Researcher: How does a small helical binder grip a surface where oily and aromatic side chains lie among charged and polar ones? The target is a TetR family transcriptional regulator from Bacillaceae.

Target sequence: MERKDGKYNQILDAAMKVLSEGGFEKTPVSRIVKEAGVAQGTFYLYFSSKSEVVPAIAERIFNEQMAAISESDRNSATFADTLKVMIVETFRITRRYRNVIIFCYSGMAFYQSFDRWEKIYRPYYNWVQERLDAALERGECSPVIDSESQVKMMISTIENTAENYFFSHSDSSDKTVEDLKKNVFAFLNKTI

Starting minibinder: MSPVLRAFFIRQFAQNLAQAIYYFRKSRDDDDDDDDDDDDRRRDRALFTFRIAKARLSLYQFLQ

Co-folded model of the target and the binder:
């Protein structure tokens, strides 16, 4: 993001920390700017309100997820490999940012339109669909539904599974997590 | 939007709403517990709100 500078990123880093600690409702802008080491007026140069910080945090987390998936997928030979990368990296991101997601995203639901969610997710849907369509052309996959539906249902299933597990379990074993990822892969791989 | 995808999102809506009800009830139980439950209560309330948000998103996707 070439228009987003060091102060923008300082504010987001601070917000991710303090909002995950105190939650969206109870954390004033003054706490965010104190943590970031910037003036309160500087905050308002980048964000019109506290609620505008939440979609920026969501975009940051999603971009980190996309970068990790893209990088790991460089070694993929098949779409099944790509699916595995999607599962592994989605689980990693969800586990890492569960407190941010749990405590911050209420602001999105009540203060922002869902058009912004669509814009954030569109590149990911397109990225996966391009790879699924290529695998279909190569004869590697034969899903029984259209590619758009297949992609959206796969992504939703992976995300919901990770959220349901990590948000409900404060103390999870690495073995249980590995078994769950294997089960999600086995299930979804049968649909492609 | 395909009928399969539409059916999928309305089911996601129902699942998220059921989860919201679960966390709403759980947060009431947390209120009845000892002082060490303040973090649990706050977490369960946040999860209720999160599940309402996901239900609203699923409904938005269904209506597209």
């Amino acid at each position: 993001m070439e228009r987003k500078d060091g102060k923008y990123n300082q504010i987001l880093d601070a917000a991710m920390k303090v909002l995950s600690e105190g939650g969206f409702e109870k954390t004033p802008v003054s706490r965010i700017v104190k943590e970031a080491g910037v003036a309160q007026g500087t905050f308002y140069l980048y964000f019109s309100s506290k609620s505008e910080v939440v979609p920026a945090i969501a975009e940051r987390i999603f971009n980190e997820q996309m970068a990790a998936i893209s990088e790991s997928d460089r070694n993929s030979a098949t779409f099944a490999d790509t699916l595995k990368v999607m599962i592994v990296e989605t689980f990693r991101i969800t586990r890492r940012y569960r407190n941010v997601i749990i405590f911050c995203y209420s602001g999105m639901a009540f203060y922002q339109s869902f058009d912004r969610w669509e814009k954030i997710y569109r590149p990911y849907y397109n990225w996966v669909q391009e790879r699924l369509d290529a695998a279909l052309e190569r004869g590697e996959c034969s899903p029984v539904i259209d590619s758009e539906s297949q992609v959206k249902m796969m992504i939703s299933t992976i995300e919901n599974t990770a959220e349901n597990y990590f948000f409900s379990h404060s103390d999870s074993s690495d073995k249980t997590v590995e078994d769950l990822k294997k089960n999600v892969f086995a299930f979804l791989n049968k649909t492609i | 939007m395909s009928p399969v995808l539409r059916a999928f999102f309305i089911r996601q809506f129902a699942q998220n709403l059921a989860q919201a009800i679960y966390y709403f009830r759980k947060s009431r139980d947390d209120d009845d517990d000892d002082d060490d439950d303040d973090d649990d209560r706050r977490r369960d309330r946040a999860l209720f709100t999160f599940r309402i948000a996901k239900a609203r998103l699923s409904l938005y996707q269904f209506l597209q």

Modeller: It has to cover the oily patches without stranding polar groups. All structures and binding effects here are computed rather than measured, and may be mistaken. Each variant is compared with the baseline, the best design so far.

Researcher: In the binder's second helix, L47 rests on target I102 and F167, and L57 on target F114. What do L to I at position 47 and L to V at position 57 do to affinity?

Modeller: They reduce predicted affinity. Both keep their partners, and V57 adds target W117, so the contacts don't explain it. Beta-branched side chains may suit the helix less well.

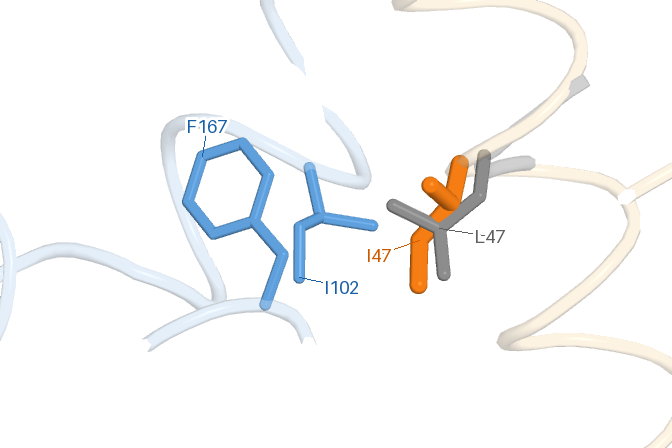
L to I at position 47 beside target I102 and F167, with the old side chain gray, the new orange and target residues blue. Each close-up shows one of several predicted models, with close polar atoms joined by dashes; only those that persist from model to model count as bonds in the text.

Researcher: Binder F50 touches target I101, Y105, E163 and F167, while binder Y60 lies on target F114 and hydrogen-bonds to D115. Is F to A at position 50 with Y to V at position 60 better or worse?

Modeller: Far worse in prediction, with no reliable placement of the binder. Losing both rings probably removes too much buried surface.

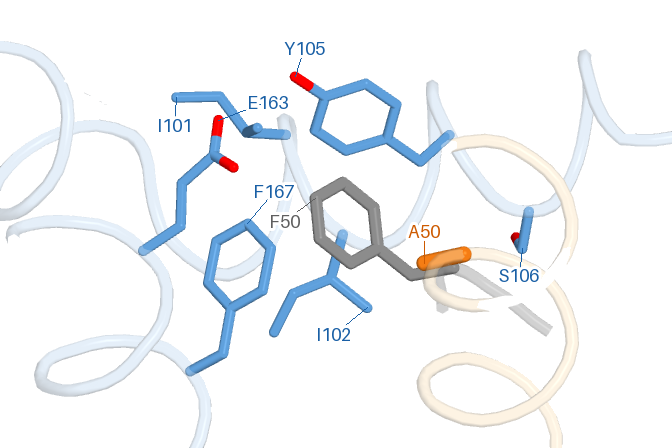
F to A at position 50 near target Y105 and F167.

Researcher: Binder R42 and R56 hydrogen-bond to the backbones of target E21 and A109 respectively. Say we make R to K at positions 42 and 56. Gain, loss or no real change?

Modeller: No real predicted change, so the baseline stands. Both bonds go, but K56 keeps its packing on target F114 and binder K54 gains a bond to target N160, perhaps compensating.

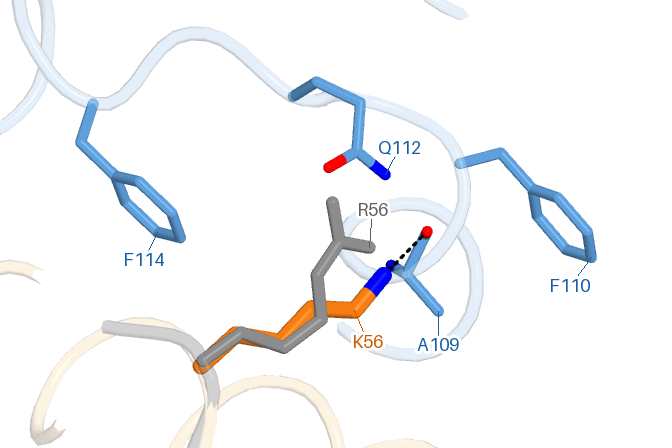
R to K at position 56 near target A109 and F114.

Researcher: Binder N16, in the first helix, has no lasting contact, and binder A53 sits against target A109. How do N to H at position 16 and A to G at position 53 alter the interaction?

Modeller: The modelled interaction is enhanced, and both enter the baseline. H16 grazes target N160, G53 brushes target M108, A109 and F114, and binder L57 now reaches target W117. Removing a methyl may let the helix settle closer, though neither substitution is isolated.

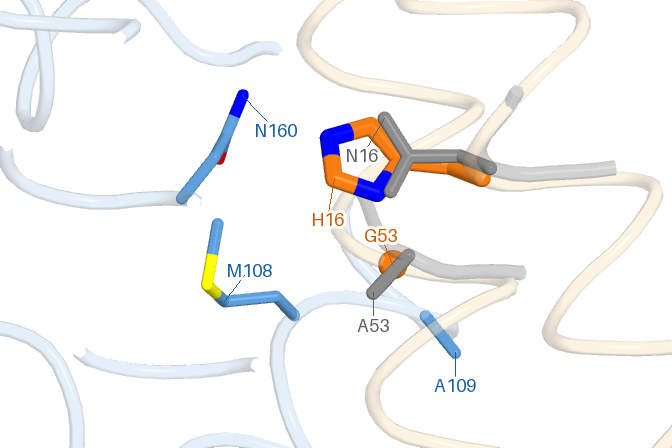
A to G at position 53 and N to H at position 16, with target M108, A109 and N160.

Researcher: Binder F8 covers target M153 and S156. Binder R43 touches target F103 and bonds to the F167 backbone. Which way do F to T at position 8 and R to Y at position 43 push binding?

Modeller: Downward, by prediction. Y43 keeps those contacts and adds target R98 and I102, but T8 hardly reaches target M153. The lost first-helix packing plausibly outweighs the additions.

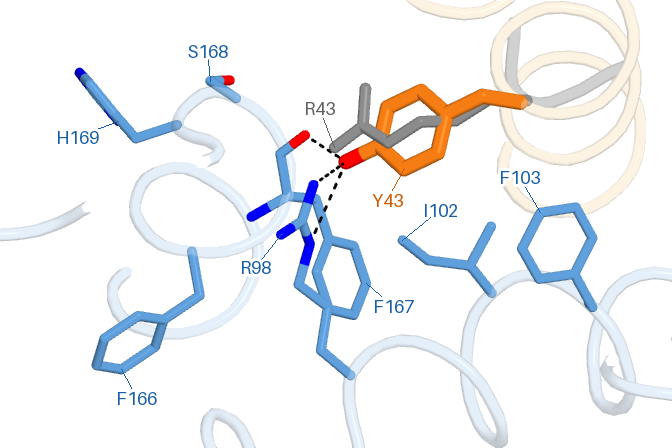
R to Y at position 43 near target R98, I102 and F103.

Researcher: Binder L5 lies against target S149, K152 and M153, while binder D44 has no steady partner. What do L to N at position 5 and D to Q at position 44 do?

Modeller: They sharply reduce predicted affinity. Q44 finds no partner either. N5 trades its packing for a hydrogen bond to target S149, and binder S2 loses its own bond there. A small amide is probably a poor cover for this patch.

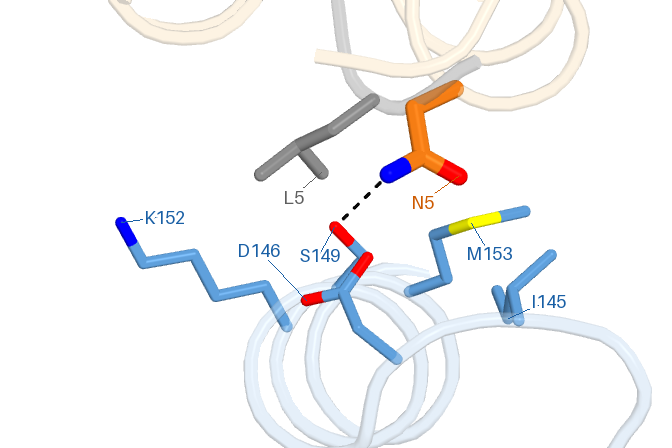
L to N at position 5 near target S149, K152 and M153.

Researcher: Binder R43 still meets target F103 and F167, and binder Q61 leans on target W117. Should I order R to F at position 43 with Q to R at position 61?

Modeller: Predicted binding improves, and this becomes the baseline. F43 packs against target R98, I102 and H169, removing a positive charge near R98. R61 forms a salt bridge with target E118 and a hydrogen bond with Y125. Either could contribute.

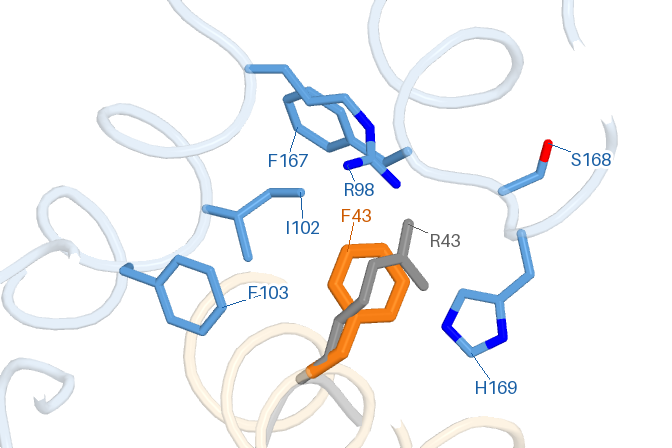
R to F at position 43 near target R98, I102 and H169.

Researcher: Binder F50 keeps its four partners, and binder L57 now touches target M108, F114 and W117. Gain or loss for F to A at position 50 with L to R at position 57?

Modeller: A predicted loss. R57 pairs with target E118 and bonds to Y125, but leaves W117, while A50 reaches only target I102 and Y105. The new polar links apparently cannot replace the missing packing.

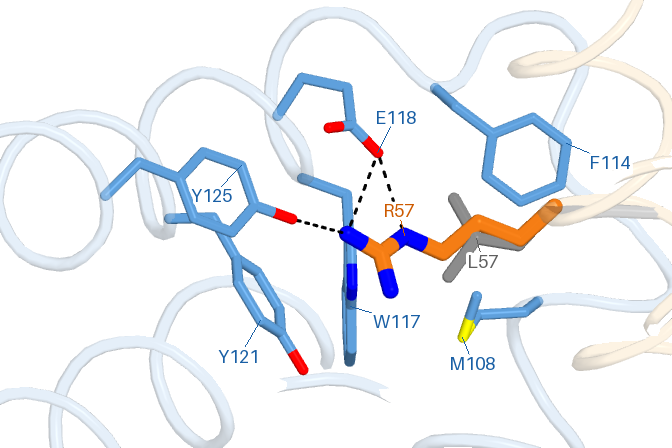
L to R at position 57 near target W117, E118 and Y125.

Researcher: Binder T49 contacts target S106 and F110. State how T to K at position 49 alters things, alongside L to E at position 57 in that M108, F114 and W117 patch.

Modeller: The computed interaction is greatly diminished. K49 gains a salt bridge with target E25 but leaves F110. E57 bonds to target W117 but leaves M108, and binder I52 and R56 lose packing on target A109. Putting charges against these oily surfaces probably costs more than the new bonds return.

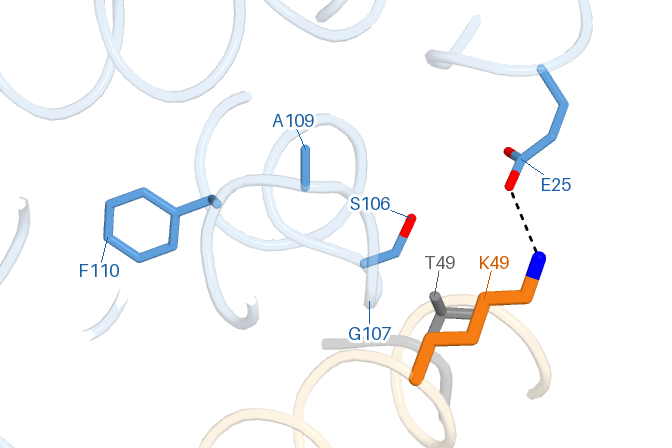
T to K at position 49 near target E25, S106 and F110.

Researcher: Binder F43 sits against target R98, I102 and H169, and binder D44 now hydrogen-bonds to that histidine. Where do F to R at position 43 and D to N at position 44 send binding?

Modeller: Downward in the model. R43 regains the bond to the target F167 backbone but gives up the ring's packing, and N44 has no stable contact. That fits a useful role for phenylalanine, without isolating it.

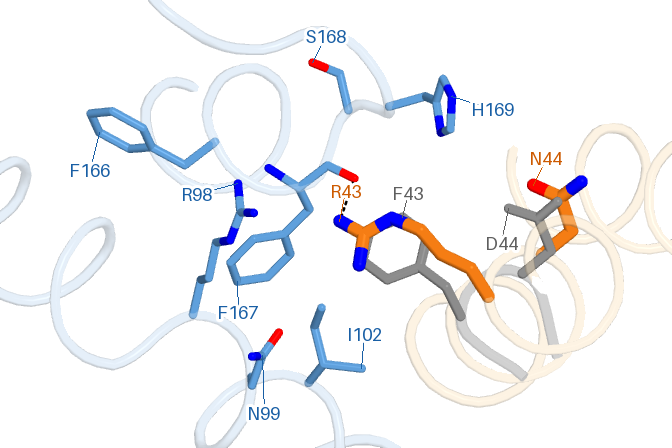
F to R at position 43 and D to N at position 44, near target R98 and H169.

Researcher: Binder K54 forms a salt bridge with target E163. What does K to F at position 54 do, together with F to M at position 43 beside target R98?

Modeller: Predicted affinity falls steeply. M43 touches target I102 and F103, and F54 meets target Y105 and W117, but the salt bridge disappears. Leaving E163 without its counter-charge is a likely cost, as is losing the ring at 43.

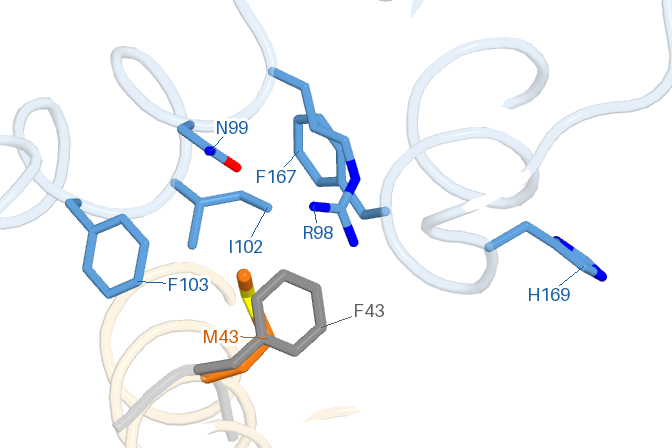
F to M at position 43 near target R98, I102 and F103.

Researcher: Binder L5 currently touches target S149 and K152, and binder D44 bonds to target H169. Is L to Y at position 5 with D to K at position 44 better or worse?

Modeller: About the same in prediction, so neither is kept. Y5 retains the packing and adds target M153, while K44 has no regular partner. Position 5 seems to accept another bulky residue, and the histidine bond may be dispensable or compensated.

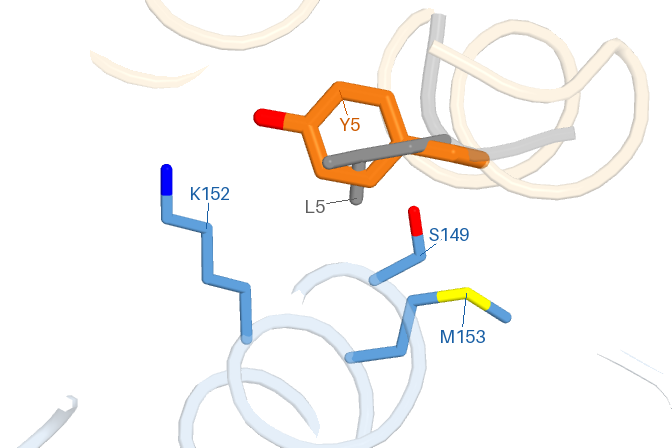
L to Y at position 5 near target S149, K152 and M153.

Researcher: Binder F50 reaches target E163 as well as its oily neighbours, and binder Y60 spans target F114, D115 and E118. Gain or loss for F to L at position 50 with Y to R at position 60?

Modeller: A large predicted loss. L50 keeps much of the packing but leaves target E163. R60 touches only target F114, pairing with neither acid. Ring shape may matter more here than oiliness or charge alone.

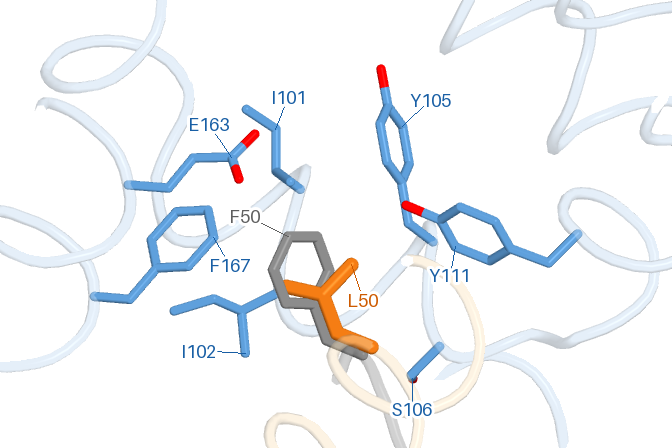
F to L at position 50 near target I101, Y105 and F167.

Researcher: Binder R45 lies near the like-charged target K26, and binder L47 on target I102 and F167. How do R to A at position 45 and L to D at position 47 alter the interaction?

Modeller: The modelled interaction is severely diminished. Neither new residue holds a contact. Any relief from repulsion is probably swamped by placing a carboxylate at an oily patch.

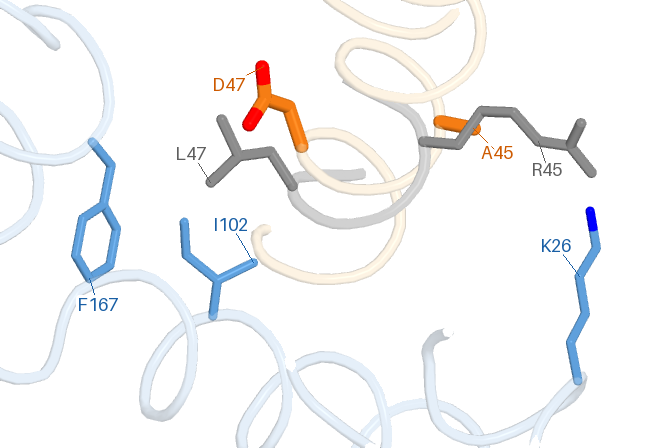
L to D at position 47 and R to A at position 45, with target K26, I102 and F167.

Researcher: Binder R51 hydrogen-bonds to target N164, next to F50 in its cluster around target Y105. Which way do F to Q at position 50 and R to E at position 51 push binding?

Modeller: Downward, as computed. Q50 keeps some packing but loses target I101 and E163, and E51 only skims target N164. Both losses could matter.

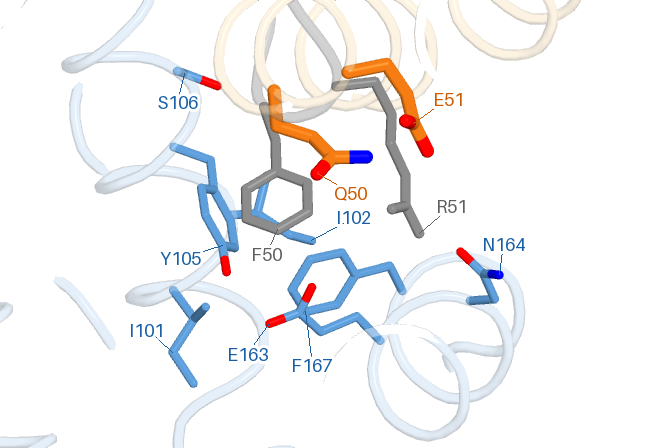
F to Q at position 50 and R to E at position 51, near target Y105, N164 and F167.

Researcher: Binder F8 rests on target M153 and S156, and binder L47 on target I102 and F167. What do F to L at position 8 and L to E at position 47 do?

Modeller: They greatly reduce predicted affinity, and no dependable bound arrangement emerges. An acid at 47 is again suspect, though the smaller residue at 8 may contribute.

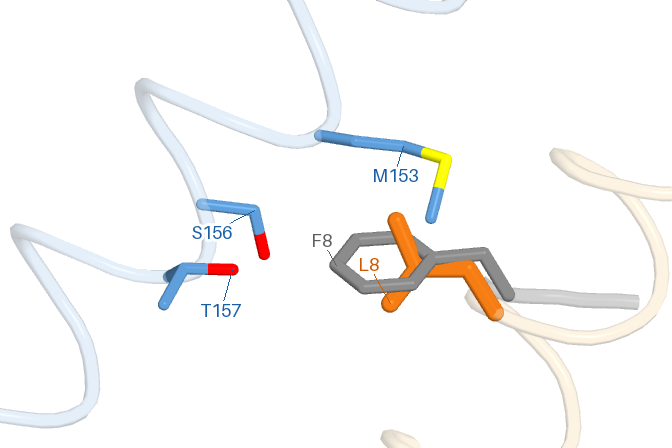
F to L at position 8 near target M153, S156 and T157.

Researcher: Which design is best overall, and what does this target want?

Modeller: The best carries N to H at position 16, A to G at position 53, R to F at position 43 and Q to R at position 61. It is predicted to bind far better than the start, with a confidently modelled interface.

Final sequence: MSPVLRAFFIRQFAQHLAQAIYYFRKSRDDDDDDDDDDDDRRFDRALFTFRIGKARLSLYRFLQ

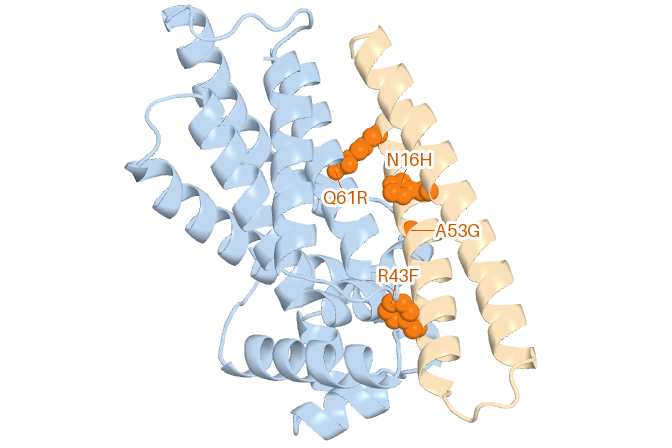
The final complex, with the target pale blue, the binder pale orange and side chains differing from the start as orange spheres.

Modeller: Substitutions came in pairs, so individual roles remain inferences. The predictions favor a hydrophobic face on the binder's second helix: F43, L47 and F50 around target I102 and F167, then L57 and Y60 around target F114, with little bulk at binder position 53. On the first helix, they favor a bulky residue at 5 and phenylalanine at 8, near target M153. Charges fare best with matching partners: binder K54 with target E163, and binder R61 with target E118. The predictions disfavor acids at binder position 47, charges at 57, replacing the rings at 8, 50 and 60, and trading packing for an extra polar bond.